# Substitutions in a minibinder against a bacterial cupin

Target, a bacterial cupin: MPFDWIEESDCVFYSPESIFTLSRDMIEFLLLSARNNTRRQSRLCTHHSHKSLLHEMIIVHLKGNYIPPHKHVDKIESFHIIKGMLAVLVFSDDGNIMKTVMLNSKGECLYYRLSNNLYHMVVPLSEYVVFHEVTNGPFNKGDIIVPKWAPIDDNEKILEFQNNISNKVLKSM

Starting binder: GEAEKKAAYEAIAAEFERQVKEVLERLKAGELTKEEAKEEILNLYSFFARQLKKKGVPPAELRDLYLAYLKEVDEA

Structure prediction before any mutation:
Amino acid sequence: MPFDWIEESDCVFYSPESIFTLSRDMIEFLLLSARNNTRRQSRLCTHHSHKSLLHEMIIVHLKGNYIPPHKHVDKIESFHIIKGMLAVLVFSDDGNIMKTVMLNSKGECLYYRLSNNLYHMVVPLSEYVVFHEVTNGPFNKGDIIVPKWAPIDDNEKILEFQNNISNKVLKSM
Amino acid sequence: GEAEKKAAYEAIAAEFERQVKEVLERLKAGELTKEEAKEEILNLYSFFARQLKKKGVPPAELRDLYLAYLKEVDEA
Repeated sequence: MPFDWIEESDCVFYSPESIFTLSRDMIEFLLLSARNNTRRQSRLCTHHSHKSLLHEMIIVHLKGNYIPPHKHVDKIESFHIIKGMLAVLVFSDDGNIMKTVMLNSKGECLYYRLSNNLYHMVVPLSEYVVFHEVTNGPFNKGDIIVPKWAPIDDNEKILEFQNNISNKVLKSM
Repeated sequence: GEAEKKAAYEAIAAEFERQVKEVLERLKAGELTKEEAKEEILNLYSFFARQLKKKGVPPAELRDLYLAYLKEVDEA
């Protein structure tokens, strides 16, 4: 580990620094970690624990990574895109796409904020994305709700869902 | 009208293809990885698709070219 980080897992790290700055070398490390773990993602938490009232993370996702649509109980989230192009989809309760936000570090839209309990999903369009996420804590796993229409355990259904979503996102471009 | 939209598409698509060709030459020369080439082509598509939309031209044909070029990069 070339940084003074606490490794919670092969894809989750914590910075103990009270004054934190993000370097390009840190991004390269997070990208390498994402490529070398089975979750195809990594994150650096700049808050110090799950109990923190403010959570800030530097997140890397590889293209094709699947995080099911979900919503958070009483949470607000925002993303600032640092690298790449990321679609953020907001869904109705029935699973219809209500809005597609196209974040692009080289484009016009740089920032996304959701302050309602709506289902949403992130879809990397570039080979990988790097973004800064802010949300309120504390973190509790029970606060994440996955809708019935989102596949979670069936790889064949997940691929079908991802392909359908990717096609819809691409057509919206 | 429709003649003006067709001419706009042709001009924008031609410039998109010209710039993608430059990316592909850099890939062939070993100056870019496949990942880097795909990122550059994605950003070119995003930019030119936006130009088409500003002119009231659907980007569907440009999107088909973009997907074909991504496949070409994978096969390079």

All structures and binding outcomes here are computed predictions, with no measurements behind them.

## Step 1: Glu35Arg

Where does the binder's Glu35Arg variant land relative to the starting design?

Result: Below it in predicted binding. Glu35, on binder helix 2, forms a salt bridge with target Arg35 and lies against target Glu127. The variant has no reliably modelled pose, but arginine probably turns the attraction to target Arg35 into repulsion.

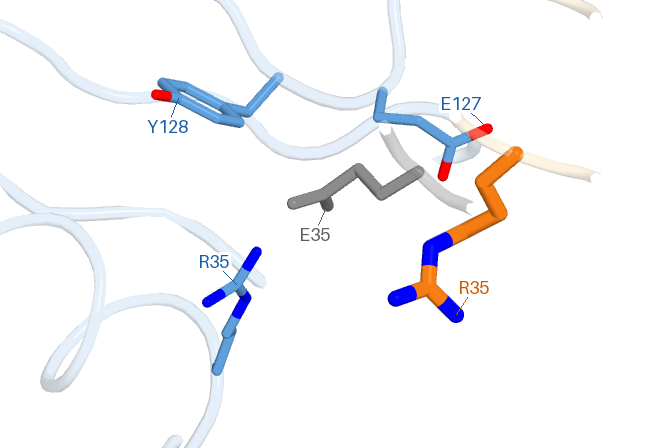
Binder Glu35Arg, with the old side chain in gray, the new one in orange, and target Arg35, Glu127 and Tyr128 in blue. These views use one predicted model apiece and draw its polar contacts as dashes; the description keeps to bonds found in a majority of the models.

## Step 2: Glu35Asp and Leu42Arg

Do Glu35Asp and Leu42Arg together improve or worsen binding?

Result: They are predicted to worsen it, leaving the binder's placement uncertain. Leu42, on helix 2, nestles against target Met85, Leu125 and Ser126. Aspartate keeps the charge at 35, so arginine in this largely nonpolar patch is the likelier cause, though neither change is isolated.

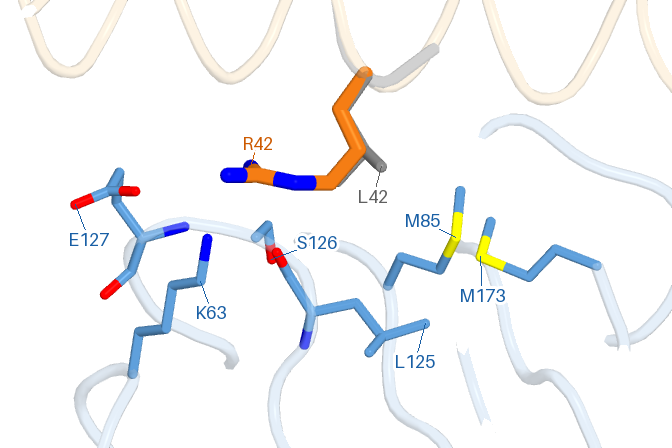
Leu42Arg laid onto the earlier pose, near target Met85, Leu125 and Ser126.

## Step 3: Tyr45Leu

How does the Tyr45Leu variant compare with the starting design in affinity?

Result: It is predicted to match it closely. Either side chain reaches from helix 2 to target Met173, and binder Lys53 gains contact with that methionine. Leucine seems an adequate nonpolar substitute here, but Tyr45 stays.

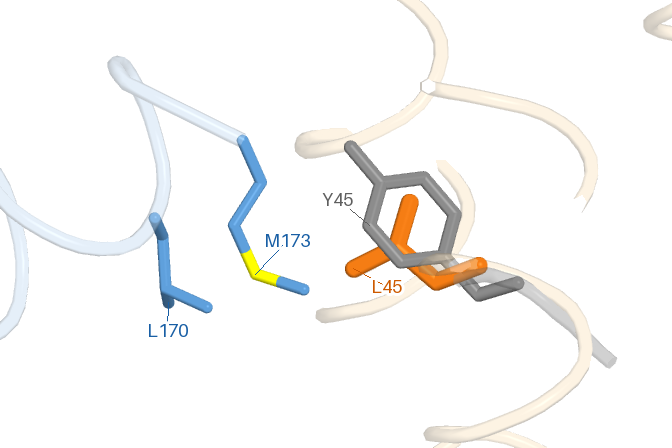
Tyr45Leu beside target Leu170 and Met173.

## Step 4: Gly1Ser, Asn43Ile, Pro59Lys and Tyr69Phe

Which binds more tightly, the starting design or a variant with Gly1Ser, Asn43Ile, Pro59Lys and Tyr69Phe?

Result: The starting design, by prediction; the variant cannot be placed with confidence. Isoleucine cannot make Asn43's side-chain hydrogen bond to target Asn104, which may matter. Binder Pro59 only grazes target Met173, and Gly1 and Tyr69 have no lasting target contact, but any of the four could contribute.

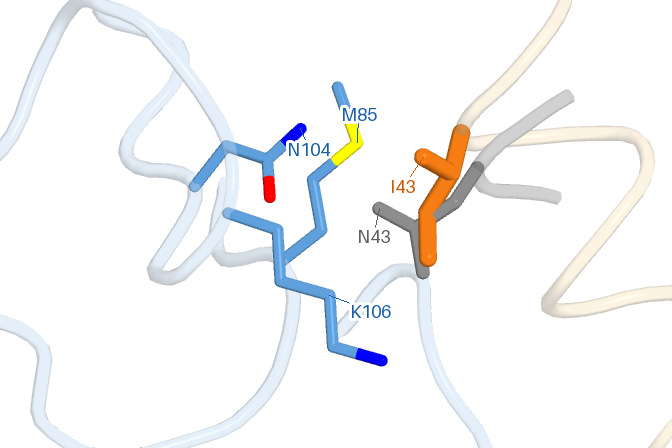
Asn43Ile beside target Met85, Asn104 and Lys106.

## Step 5: Leu67Ala

Could Leu67Ala give the binder a tighter hold?

Result: No, the predicted hold is looser, with no dependable pose. Leu67, on helix 3, rests against target Leu170, and alanine is probably too short to preserve that hydrophobic contact.

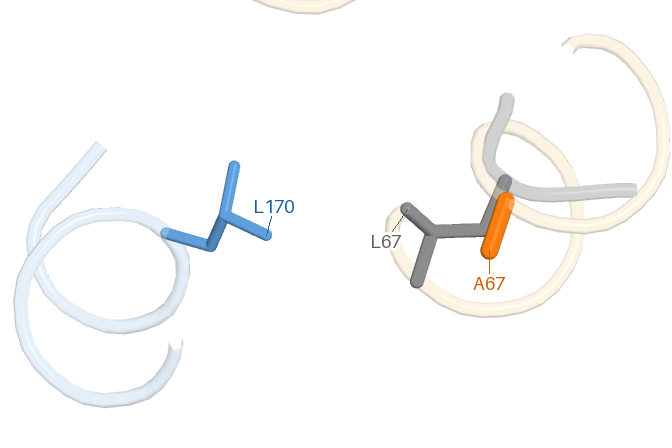
Leu67Ala beside target Leu170.

## Step 6: Pro59Glu

Does the Pro59Glu variant bind more tightly than the starting design?

Result: No; computed binding is weaker and the pose uncertain. Pro59, on helix 3, only brushes target Met173, so its contacts do not explain the loss.

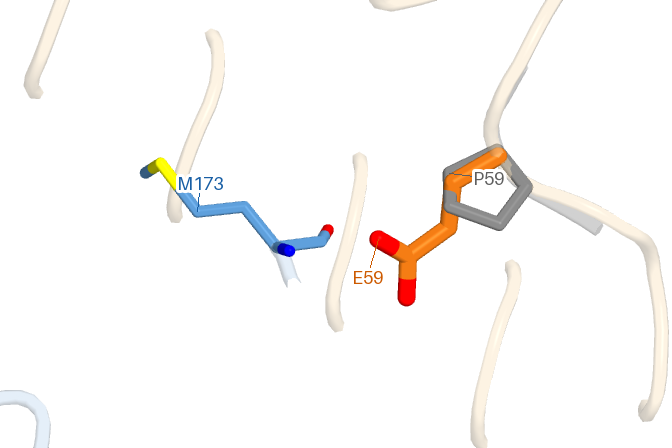
Pro59Glu laid onto the earlier pose, near target Met173.

## Step 7: Glu39Gln

Where does Glu39Gln place the binder relative to the starting design?

Result: Below it, according to the prediction. Glu39, on helix 2, forms a salt bridge with target Lys83. No clear pose emerges for the variant, but glutamine is similar in size and neutral, which suggests that the charge matters.

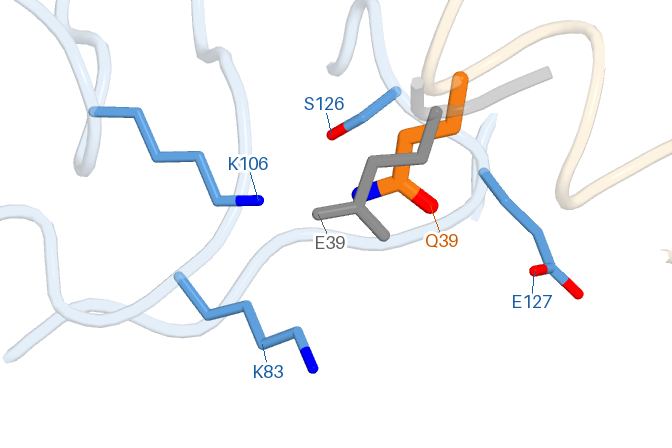
Glu39Gln beside target Lys83, Lys106, Ser126 and Glu127.

## Step 8: Arg63Val

Does Arg63Val improve or worsen binding?

Result: It greatly improves predicted binding, giving the best design so far. Arg63, on helix 3, lies against target Leu170 and Lys171 and hydrogen-bonds to the latter's backbone. Valine gives up that bond but still touches both residues.

Elsewhere, binder Tyr45 gains packing and a backbone hydrogen bond with target Leu170, and binder Glu39 gains a salt bridge with target Lys106. Binder Glu35 loses its close approach to the like charge of target Glu127, while binder Lys53 loses its bond to the backbone of target Met173. The compact valine may let both helices settle more favorably.

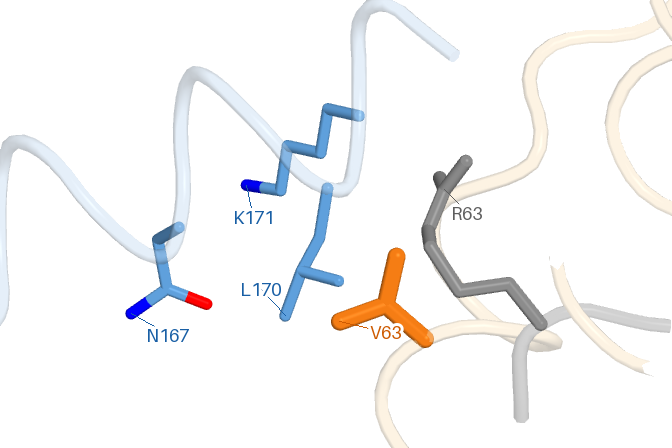
Arg63Val beside target Asn167, Leu170 and Lys171.

## Step 9: Asn43Gln and Arg50Lys

With Asn43Gln and Arg50Lys, how does affinity compare with that of the best design so far?

Result: It is predicted to be higher, and both substitutions carry forward. Gln43 keeps the hydrogen bond to target Asn104 and adds contact with target Lys106, while either residue at 50 only skims target Met173. Glutamine's longer reach is a plausible reason, although the two helix 2 changes are not separated.

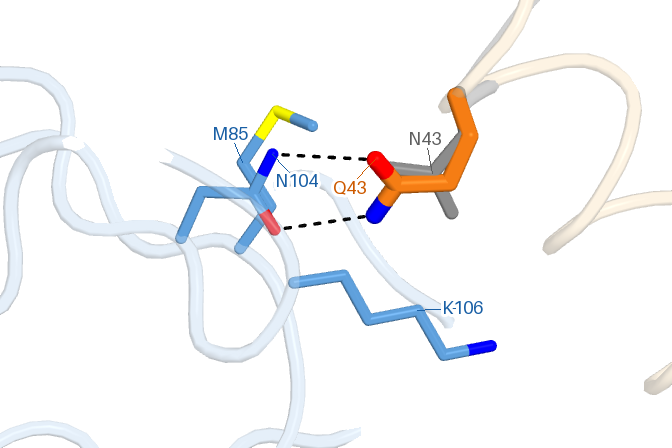
Asn43Gln beside target Met85, Asn104 and Lys106.

## Step 10: Glu39Gln, Pro59Val, Tyr66Lys and Leu67Phe

Which binds more tightly, the best design so far or its variant with Glu39Gln, Pro59Val, Tyr66Lys and Leu67Phe?

Result: The best design so far, by a wide predicted margin. Before the change, binder Pro59 meets target Lys171 and binder Tyr66 meets target Leu170, while Glu39 and Leu67 make only glancing contacts. The variant has no trustworthy pose. Lysine may cover Leu170 poorly, and Glu39Gln is unfavorable alone in step 7, but the loss cannot be assigned to one substitution.

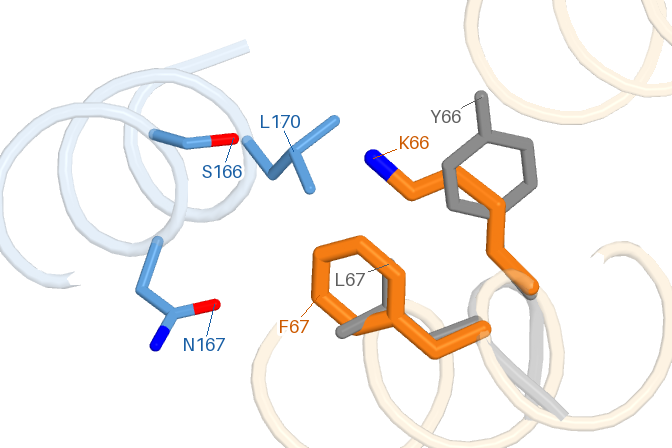
Leu67Phe and Tyr66Lys laid onto the earlier pose, near target Ser166, Asn167 and Leu170.

## Step 11: Glu35Asp, Glu36Asp, Ala49Asn and Ala60Asp

Could Glu35Asp, Glu36Asp, Ala49Asn and Ala60Asp tighten the binder's hold?

Result: Yes, the modelled hold is tighter, and all four are kept. On helix 3, Asp60 forms a salt bridge with target Lys171, where alanine has no steady contact. Asp35 retains the bridge to target Arg35, though near the like charge of target Glu127, and position 36 still makes no steady contact. Asn49 touches target Met173 as alanine does, and binder Lys53 now joins it. The new bridge may explain the gain, but it is not tested alone.

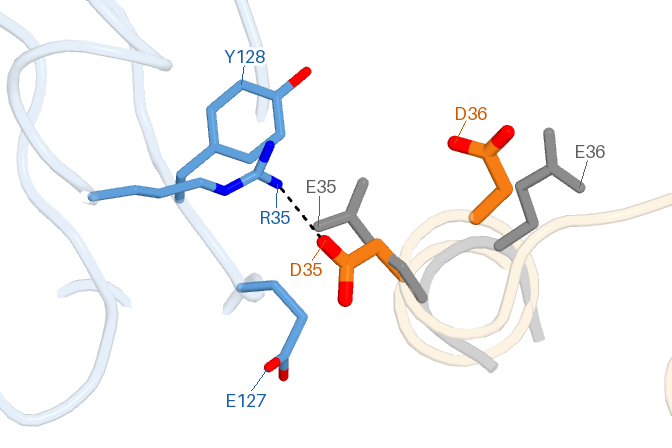
Glu35Asp and Glu36Asp with target Arg35, Glu127 and Tyr128.

## Step 12: Lys38Arg

Does the Lys38Arg variant bind more tightly than the best design so far?

Result: No; predicted binding is weaker. At this helix 2 position, both lysine and arginine lie against target Glu127 and form a salt bridge with it. The contacts leave the preference for lysine unexplained.

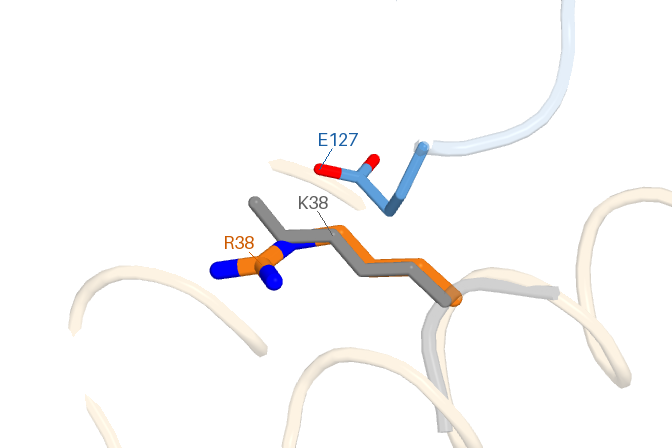
Lys38Arg beside target Glu127.

## Step 13: Glu39Asp

Where does the Glu39Asp variant land relative to the best design so far?

Result: Above it in computed binding, so Asp39 carries forward. The shorter side chain gives up the salt bridge with target Lys83, fits against target Ser126 and Glu127, and hydrogen-bonds to the Glu127 backbone. This fit to the target loop apparently outweighs bringing two negative charges close together.

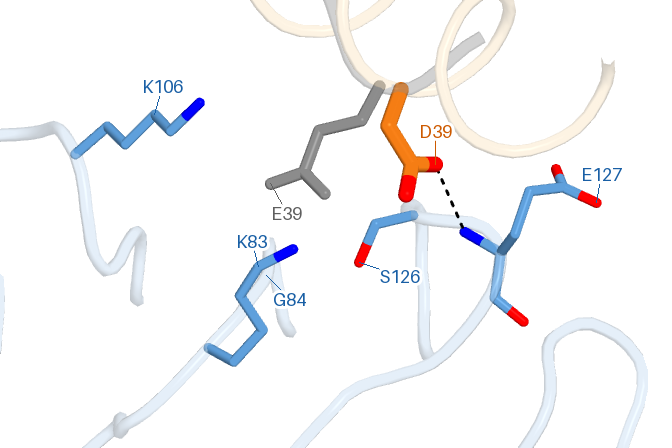
Glu39Asp beside target Lys83, Ser126 and Glu127.

## Step 14: Asp39Glu, Tyr45Leu, Ser46Glu and Pro59Val

Do Asp39Glu, Tyr45Leu, Ser46Glu and Pro59Val improve or worsen binding?

Result: They worsen predicted binding. Glu39 regains target Lys83 but loses the backbone bond to target Glu127. Leu45 loses tyrosine's hydrogen bond and scarcely reaches target Leu170 and Met173. Val59, like proline, touches target Lys171.

There are gains too: Glu46 keeps serine's contact with target Met85 and adds target Met173 and a hydrogen bond to target Asn104. Binder Asn49 bonds to the backbone of target Leu170, and binder Asp60 presses against target Lys171. The losses at 39 and 45 may outweigh these. Tyr45Leu is neutral in step 3, but there tyrosine has no backbone bond to lose.

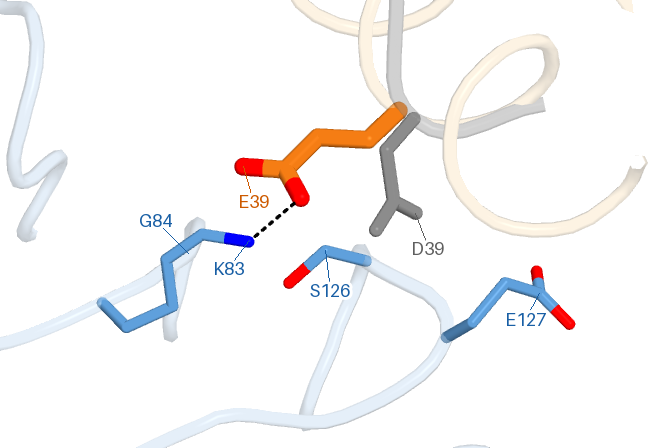
Asp39Glu beside target Lys83, Ser126 and Glu127.

## Step 15: Leu67Gln

How does the Leu67Gln variant compare in affinity with the best design so far?

Result: The two are predicted to be about equal, and Leu67 stays. Both side chains only graze target Leu170. Position 67 seems to matter less than in step 5, where its contact is fuller, though glutamine also retains more bulk than alanine.

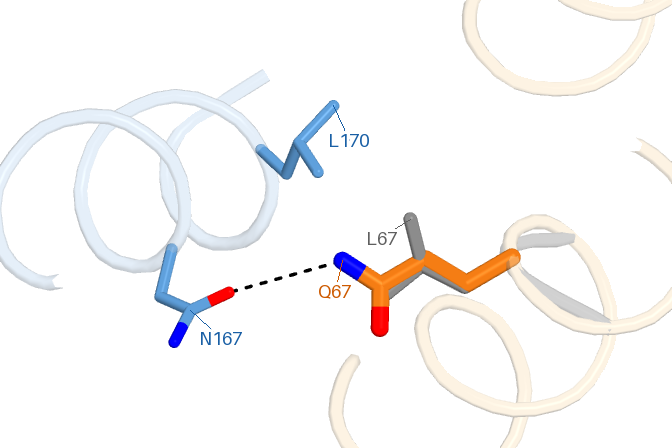
Leu67Gln beside target Asn167 and Leu170.

## Step 16: Leu42Ile and Tyr45Trp

Which binds more tightly, the variant with Leu42Ile and Tyr45Trp or the best design so far?

Result: The best design so far is expected to bind far more tightly. Ile42 keeps target Met85 and Leu125 but loses Ser126. Trp45 still covers target Leu170 and Met173 but lacks the backbone hydrogen bond. Binder Asp39 also loses target Ser126, and binder Lys53 loses target Ser172 and Met173. Altered branching and a larger ring may together unseat helix 2; their separate effects are unknown.

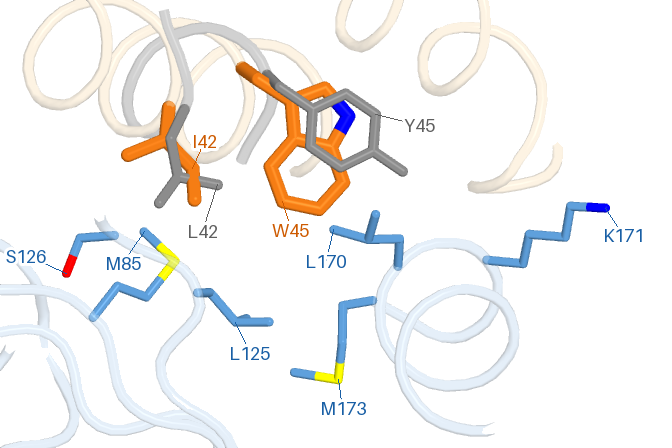
Leu42Ile and Tyr45Trp with target Met85, Leu125, Ser126, Leu170 and Met173.

## Step 17: Tyr45Glu

Could Tyr45Glu give the binder a tighter hold?

Result: No, the predicted hold is far looser, and no convincing pose is found. Tyr45 covers target Leu170 and Met173 and hydrogen-bonds to the Leu170 backbone. Glutamate probably suits this spot poorly because it brings charge to a nonpolar surface and cannot donate that bond.

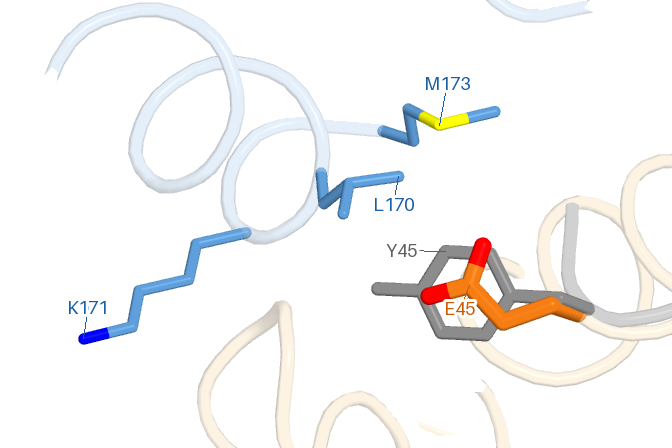
Tyr45Glu laid onto the earlier pose, near target Leu170, Lys171 and Met173.

## What this target wants from a binder

The best design overall comes from step 13 and carries Glu35Asp, Glu36Asp, Glu39Asp, Asn43Gln, Ala49Asn, Arg50Lys, Ala60Asp and Arg63Val. It is predicted to bind far better than the start, with a confidently modelled interface.

Final binder: GEAEKKAAYEAIAAEFERQVKEVLERLKAGELTKDDAKDEILQLYSFFNKQLKKKGVPPDELVDLYLAYLKEVDEA

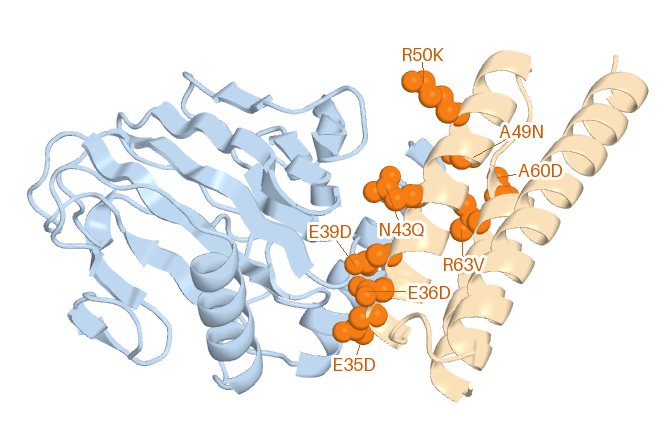
The final complex, with the target pale blue, the binder pale orange and side chains that differ from the start as orange spheres.

The predictions favor close packing on two largely nonpolar patches. Binder Leu42 covers target Met85, Leu125 and Ser126, with Ser46 alongside. Binder Tyr45, Val63 and Tyr66 gather around target Leu170. Compact valine at 63 brings the largest gain, and tyrosine at 45 supplies both a ring and a hydrogen bond donor.

Around these patches, they favor polar side chains of particular lengths. Acids at binder positions 35 and 60 pair with target Arg35 and Lys171, and binder Lys38 and Asp39 engage the side chain and backbone of target Glu127. Binder Gln43 bonds to target Asn104, and binder Lys53 to the backbone of target Ser172.

Among single substitutions in the binder, the predictions disfavor arginine at 35 or 38, glutamine at 39, glutamate at 45 or 59, and alanine at 67. Combined substitutions argue less firmly against replacing Leu42 or Tyr66, or enlarging Tyr45 to tryptophan.